The target is an Asp23/Gls24 family envelope stress response protein from Bacillaceae.

Target sequence: MKVIVKILEDGHLYMSEQIVLDLCEHVLEEMKPKLQLLPLLKDQVKTWIRKDFKNGIEISIHDNQLHILAKVSILNGECLPTLIQTFQSLVISELEEMTGFKVGSIDVKVEAVHFQS

Starting minibinder sequence: MLDKWPREQYKGAKIEIFPGKDKDGNDLFVVNIIAETRHGRKYFIVQIVYPDKIIIESVKPLN

All structures and effects on binding described here are computed predictions, untested by experiment.

Step 1 applies I56A+P61Q to the starting design, our first incumbent. In the binder's fourth strand, Ile56 pairs its backbone with target Tyr14 and rests against Leu13, Met15, Ile19 and Thr99, while Pro61 meets target His26. By the model, the variant is far less likely to bind, and the incumbent stays. No reliable bound arrangement emerges. Alanine probably leaves a largely hydrophobic patch unfilled, although losing the proline may also matter.

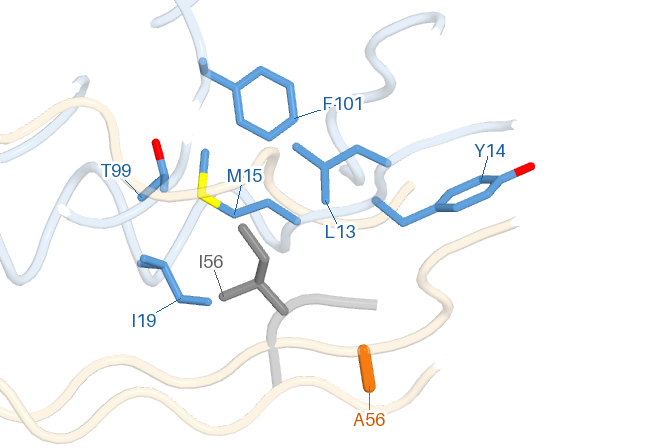
I56A is overlaid on the earlier pose near target Leu13, Tyr14, Met15, Ile19, Thr99 and Phe101, with the old side chain gray, the new one orange and target residues blue. Here and below, any dashes link polar atoms that lie close in one sampled model; the text follows the consensus of the predictions, so the two can differ.

Step 2 is R38M+I45T. The binder's loop residue Arg38 forms a salt bridge and a backbone hydrogen bond with target Glu97, and Ile45, in the third strand, contacts target Met98. Predicted binding becomes far less likely, so neither replacement is kept. The model cannot place this variant with confidence. Methionine cannot form a salt bridge and threonine offers less nonpolar surface, so either could be responsible.

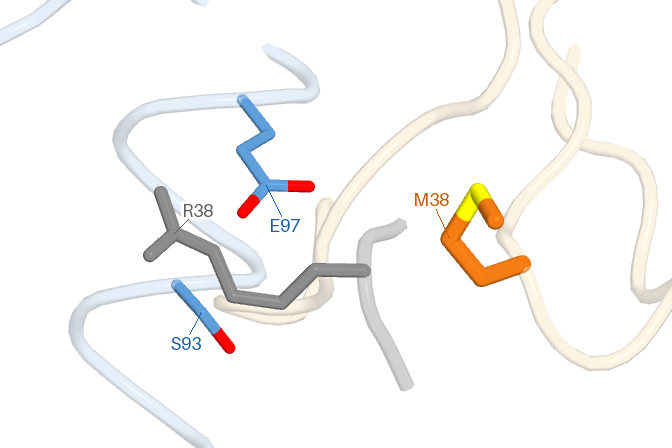
R38M is superimposed on the earlier pose beside target Ser93 and Glu97.

Step 3 brings T37S+E57L. Thr37, in the binder's second strand, lies against target Glu94 and Met98, while Glu57, in the fourth, only grazes target Ile19. The model finds this design more likely to bind, and it becomes the incumbent.

Ser37 hydrogen-bonds to target Glu94, and Leu57 remains marginal. Elsewhere, binder Ile55 gains contact with target Tyr14, binder Leu2 leaves target Gly11, and binder Arg41 loses its salt bridge to target Glu94. A small hydroxyl-bearing residue may suit that carboxylate, but removing a negative charge at binder position 57 could also help against an acidic target.

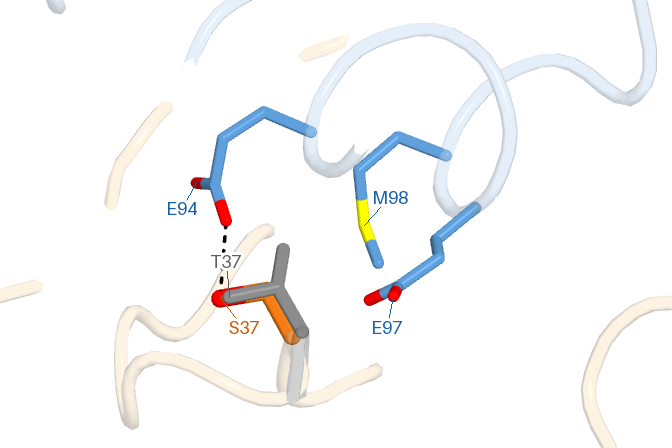
T37S is shown with target Glu94, Glu97 and Met98.

Step 4 tries F29D+F44H, replacing phenylalanines in the binder's second and third strands that make no lasting contact with the target. The result is more likely to bind, by the model, and takes over as incumbent, carrying T37S+E57L with it. Neither Asp29 nor His44 engages the target, so the contacts do not explain the gain.

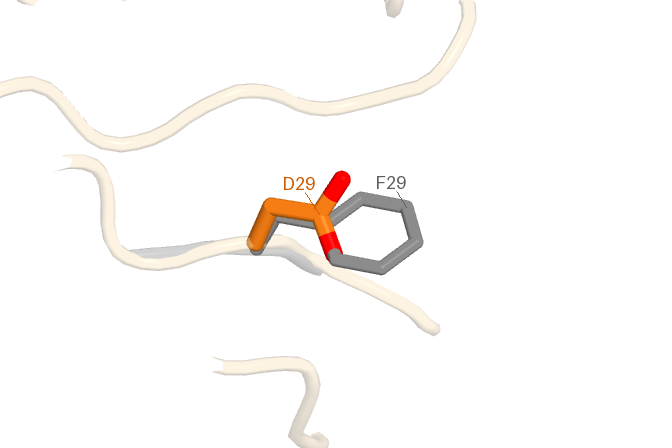
F29D is shown, with no target residue near enough to draw.

Step 5 makes two loop replacements, Y10F+R38K. Binder Tyr10 leans on target Met98 and hydrogen-bonds to its backbone, while Arg38 touches target Ser93 as well as its salt-bridge partner Glu97. The variant is predicted to be less likely to bind and is dropped. Phe10 still touches Met98 but has no hydroxyl for the hydrogen bond. Lys38 keeps the backbone bond to Glu97 without the salt bridge or the Ser93 contact. Either site could account for the decline, which comes despite a new contact between binder Ile56 and target Phe101.

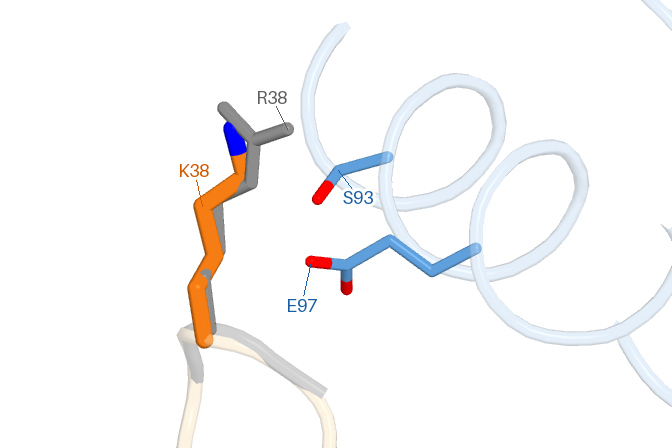
R38K appears beside target Ser93 and Glu97.

Step 6 is L2V+R41Q. Leu2, in the binder's opening loop, touches target Leu8 and Asp10. Arg41, in its third strand, lies against target Glu30 and Glu94, forming a salt bridge with the former. Binding is less likely in the model, and the incumbent stands.

Val2 has no stable hold on the target, and Gln41 hydrogen-bonds to target His26 instead of meeting the glutamates. Binder Trp5 and Tyr43 also lose contact with target Gly100 and His26, respectively. A neutral amide is plausibly a poorer partner for this acidic patch, though the shorter residue at position 2 may share the blame.

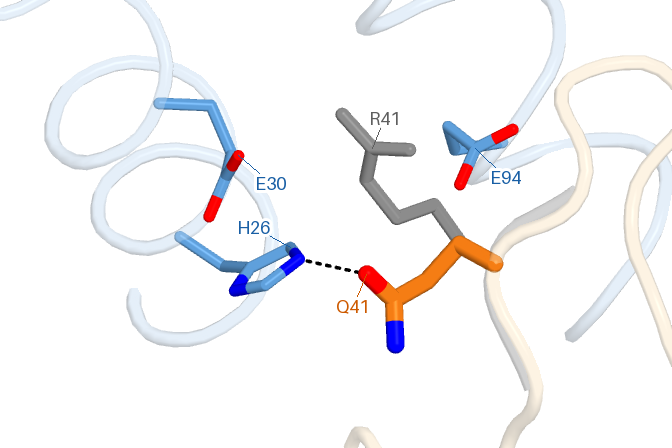
R41Q is drawn with target His26, Glu30 and Glu94.

Step 7 changes the binder's fourth strand with L57F+P61S. Leu57 only brushes target Ile19, whereas Pro61 sits against target His26. The model rates the variant far less likely to bind, and it is discarded. Phe57 remains peripheral and Ser61 hardly reaches His26. Binder Arg41, Tyr43 and Val59 lose their packing against target Glu94, His26 and Leu23, respectively. Proline's rigid ring may hold this end of the interface in place, which would also fit step 1, but neither step isolates it.

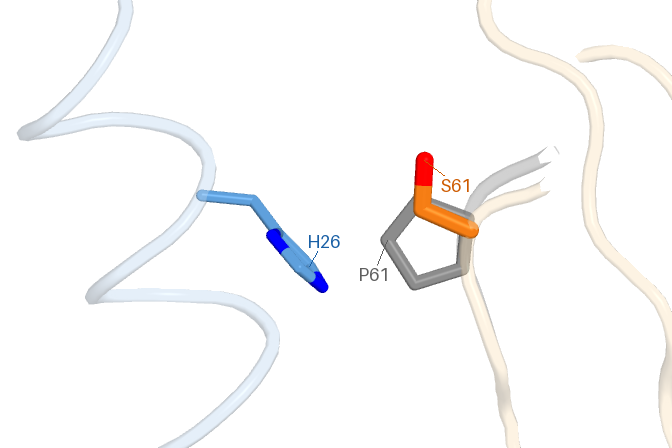
P61S is shown next to target His26.

Step 8 combines R38K+Q47L. Binder Arg38 contacts target Ser93 and Glu97, while Gln47, in the third strand, has no regular target partner. The predicted likelihood of binding is about unchanged, and the incumbent remains. Lys38 again keeps the backbone bond and gives up the salt bridge, Leu47 stays out of the interface, and binder Trp5 loses target Gly100. The salt bridge therefore looks dispensable, which points to the missing Tyr10 hydroxyl as the likelier problem in step 5.

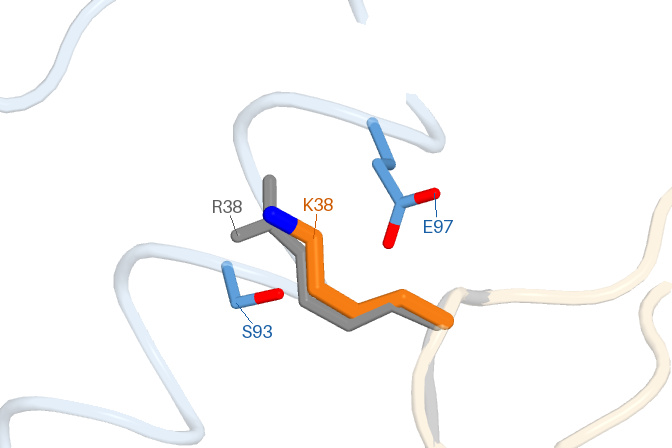
Target Ser93 and Glu97 are drawn alongside R38K.

Step 9 introduces Y43K+I56L. Tyr43, in the binder's third strand, spans target Leu23, His26, Glu94 and Met98 and hydrogen-bonds to Glu94. Binder Ile56 occupies the patch around target Leu13 and Met15. This pair leaves the design far less likely to bind, by the model, and is not kept.

Lys43 forms a salt bridge with Glu94 and still meets Met98, but abandons Leu23 and His26. Leu56 preserves the backbone pairing yet loses Leu13, and binder Arg41 no longer rests on Glu94. An added charge pair apparently cannot make up for the lost fit of a broad ring, a β-branched side chain, or both.

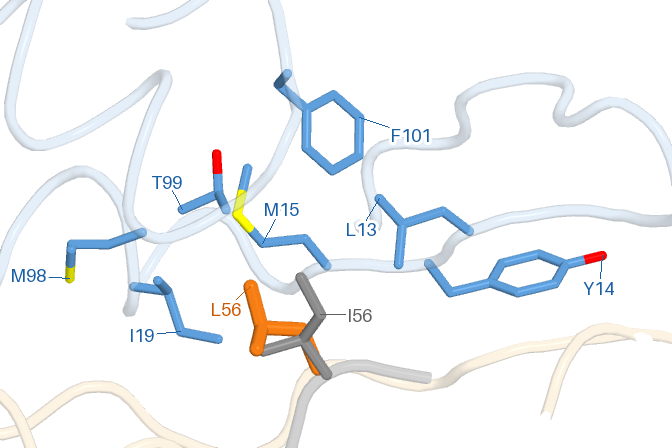
I56L is shown among target Leu13, Tyr14, Met15, Ile19, Met98, Thr99 and Phe101.

Step 10 is D52T+K60R. The binder's loop residue Asp52 makes a backbone-to-backbone hydrogen bond with target His12, and Lys60, in the fourth strand, has no persistent contact. The model sees little difference, so the incumbent stays. Thr52 makes the same bond and Arg60 finds no partner. A bond between main-chain atoms can survive a change of side chain, which probably explains the tolerance.

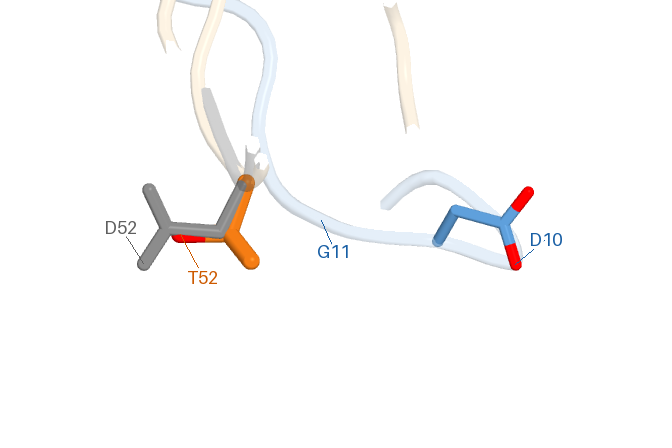
D52T appears near target Asp10 and Gly11.

Step 11 tests L2M+E36T. Binder Leu2 touches target Leu8 and Asp10, while Glu36, in the second strand, skims target Glu97 and Met98. The variant is predicted to be about as likely to bind and is not adopted. Met2 keeps leucine's contacts and adds target Gly11, and Thr36 just reaches Met98. Compared with valine in step 6, methionine seems long enough to serve at this edge.

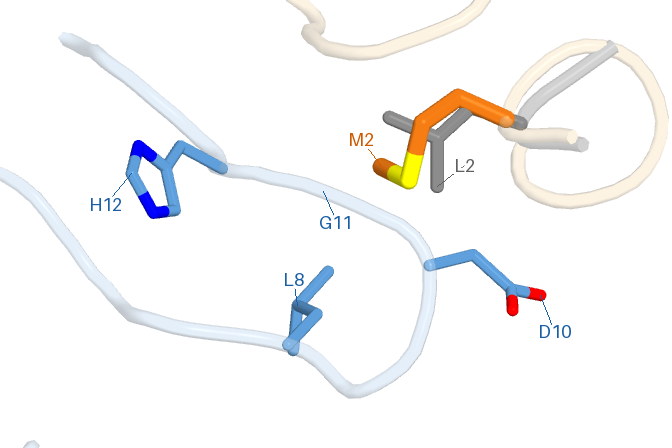
L2M is drawn with target Leu8, Asp10, Gly11 and His12.

Step 12 makes W5M+I54V. Trp5, in the binder's helix, covers target Leu8, Leu13 and Gly100. Ile54, in its fourth strand, also touches Leu13 and pairs with the backbone of target His12 and Tyr14. Modelled binding becomes far less likely, and the incumbent holds.

Val54 retains those contacts, but Met5 trades Leu13 and Gly100 for target Asp10 and Gly11, with a backbone hydrogen bond to Asp10. Nearby, binder Leu2 exchanges target Asp10 for Glu9, binder Asp3 forms a salt bridge with target Lys6, and binder Gln9 loses its bonds to the backbone of target Glu96 and Glu97. The large indole may be what seats the helix, although a cost from the smaller valine cannot be excluded.

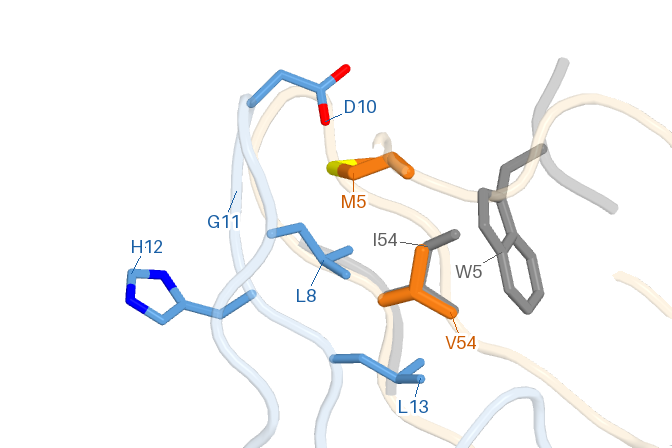
W5M+I54V is shown with the old binder overlaid on the new pose, near target Leu8, Asp10, Gly11, His12 and Leu13.

Step 13 places N32H+E36K in the binder's second strand. Asn32 has no consistent target contact, and Glu36 is at the fringe of target Glu97 and Met98. By the model, binding is about as likely as before, and nothing is carried forward. His32 remains unengaged, Lys36 only grazes Met98, and binder Leu2 regains target Gly11. Position 36 seems too peripheral for even a charge reversal to matter.

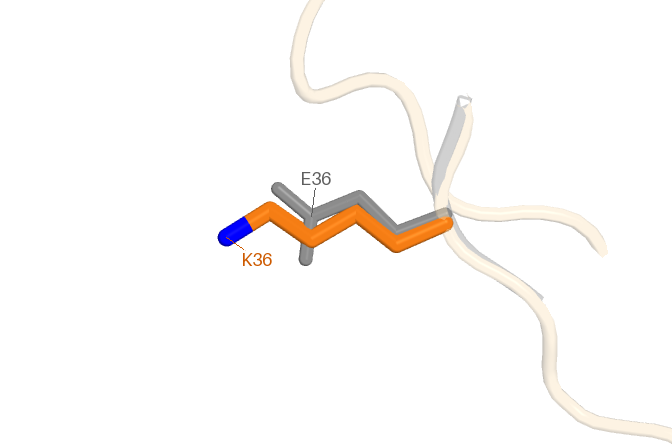
E36K is shown, with no target residue close enough to include.

Step 14 is H39K+I54P. The binder's loop residue His39 rests on target Leu90 and hydrogen-bonds to Ser93, while Ile54 pairs with the target strand at His12 and Tyr14. The variant is far less likely to bind in the model and is rejected. There is no trustworthy complex to inspect. Proline lacks an amide hydrogen and distorts strands, so broken pairing is a likely cause, though replacing His39 may contribute.

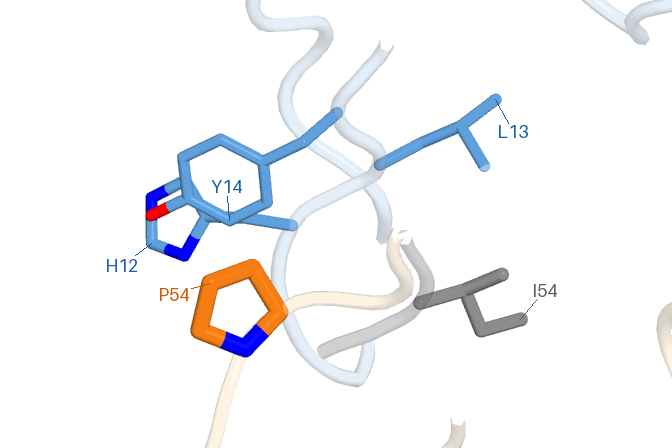
I54P is laid over the earlier pose beside target His12, Leu13 and Tyr14.

Step 15 tries A35V+R41G. Ala35, in the binder's second strand, touches target Met98, and Arg41 meets target Glu30 and Glu94. The model judges this design less likely to bind, leaving the incumbent in place. Val35 still contacts Met98, Gly41 loses both glutamates, and binder Arg38 switches from packing against target Ser93 to hydrogen-bonding with it. Together with step 6, this suggests that a long, positive side chain is useful at position 41, though glycine might also loosen the strand.

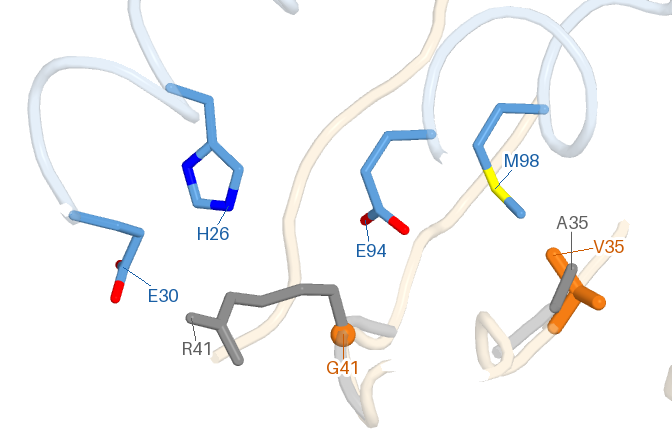
A35V+R41G is shown with target His26, Glu30, Glu94 and Met98.

Step 16 pairs D3T+Q47L. Neither Asp3, in the binder's opening loop, nor Gln47 regularly touches the target. Predicted binding is essentially level, and the incumbent stays. The new residues are equally uninvolved, which probably explains the result. Binder Arg41 regains its salt bridge with target Glu94 while binder Val59 loses target Leu23, with no evident net effect.

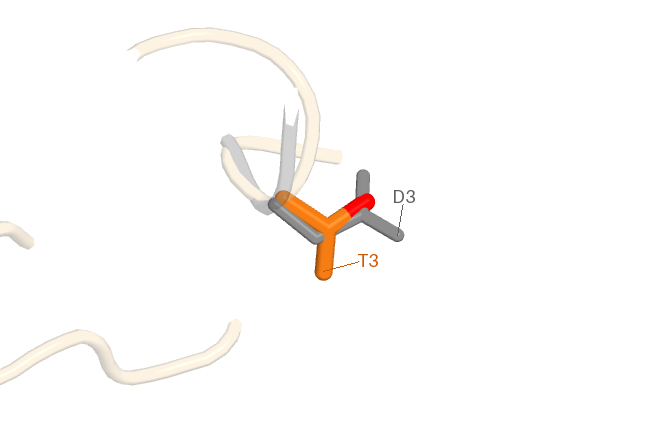
D3T is shown without target residues, as none lies close enough.

Step 17 is Y10W+K53L. Binder Tyr10 hydrogen-bonds to the backbone of target Met98, and Lys53, in the fourth strand, lies along target Tyr14. The design comes out far less likely to bind, by the model, and is set aside.

Trp10 still touches Met98 but bonds to the backbone of target Glu97, and Leu53 contacts target His12 as well as Tyr14. Binder Gln9 loses its bond to target Glu96, binder Arg38 leaves target Ser93, and binder His39 gains target Glu94. Both phenylalanine and tryptophan miss the Met98 backbone bond, so tyrosine's geometry may matter, although K53L could also be costly.

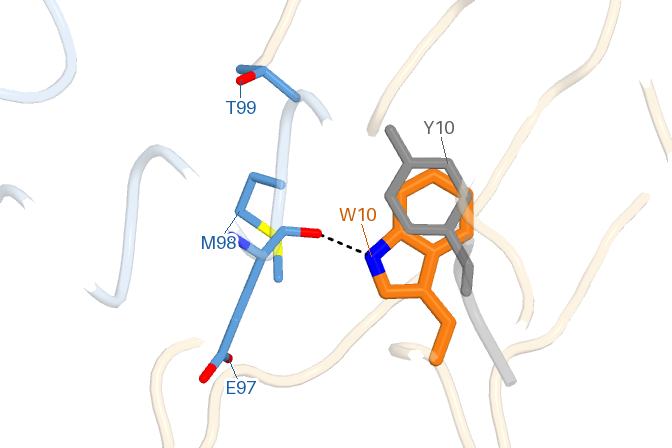
Y10W appears with target Glu97, Met98 and Thr99.

Step 18 makes Q9H+N32D. Gln9, in the binder's helix, hydrogen-bonds to the backbone of target Glu96 and Glu97, while binder Asn32 is outside the interface. The model finds no appreciable change, and the incumbent is retained. His9 keeps those bonds and touches target Gly100, Asp32 stays unengaged, and binder Leu2 picks up target Gly11. Histidine can apparently stand in for glutamine as a hydrogen-bond donor here.

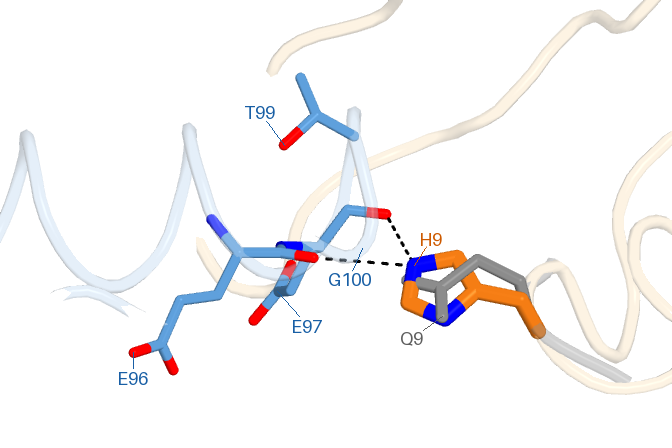
Q9H is drawn beside target Glu96, Glu97, Thr99 and Gly100.

The best design overall is the incumbent from step 4, carrying F29D+T37S+F44H+E57L. By the model it is far more likely to bind than the starting design, and its interface is predicted with confidence.

Final sequence: MLDKWPREQYKGAKIEIFPGKDKDGNDLDVVNIIAESRHGRKYHIVQIVYPDKIIILSVKPLN

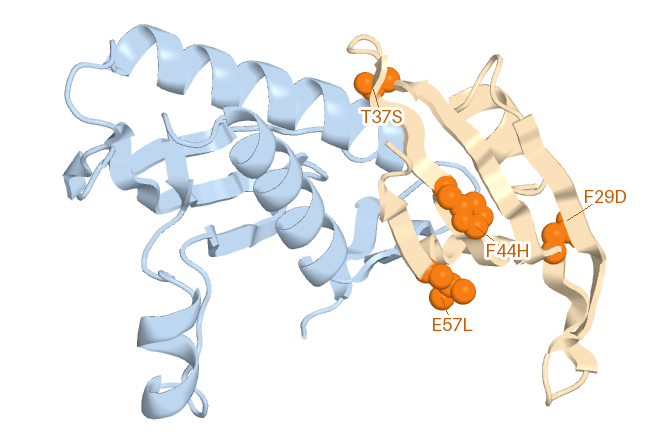
The whole final complex is shown with the target pale blue, the binder pale orange and the side chains that differ from the start as orange spheres.

Against this target, the predictions favor a binder whose positions 52, 54 and 56 pair with the backbone of target His12 and Tyr14, with isoleucines at 54 and 56 covering the hydrophobic surface around target Leu13. They also favor large aromatics on the binder: Trp5 over target Leu8 and Leu13, Tyr10 bonded to the Met98 backbone, and Tyr43 across target Leu23, His26, Glu94 and Met98. Binder Ala35 and Ile45 add nonpolar contact with Met98, and Pro61 rests against target His26.

Among the binder's polar positions, the preferred pattern is a hydrogen-bond donor at 9, serine at 37 facing target Glu94, arginine or lysine at 38 beside target Glu97, and arginine at 41 facing target Glu30. Binder positions 3, 32, 36, 47 and 60 appear tolerant, while the predicted benefit of Asp29 with His44 remains unexplained.

Because the replacements come in pairs, these individual preferences are inferences. Taken together, the predictions argue against putting proline in the pairing segment, shrinking the hydrophobic anchors, replacing Pro61 with a polar residue, removing the charge at 41, or exchanging the interface tyrosines for residues that reproduce only part of their contacts.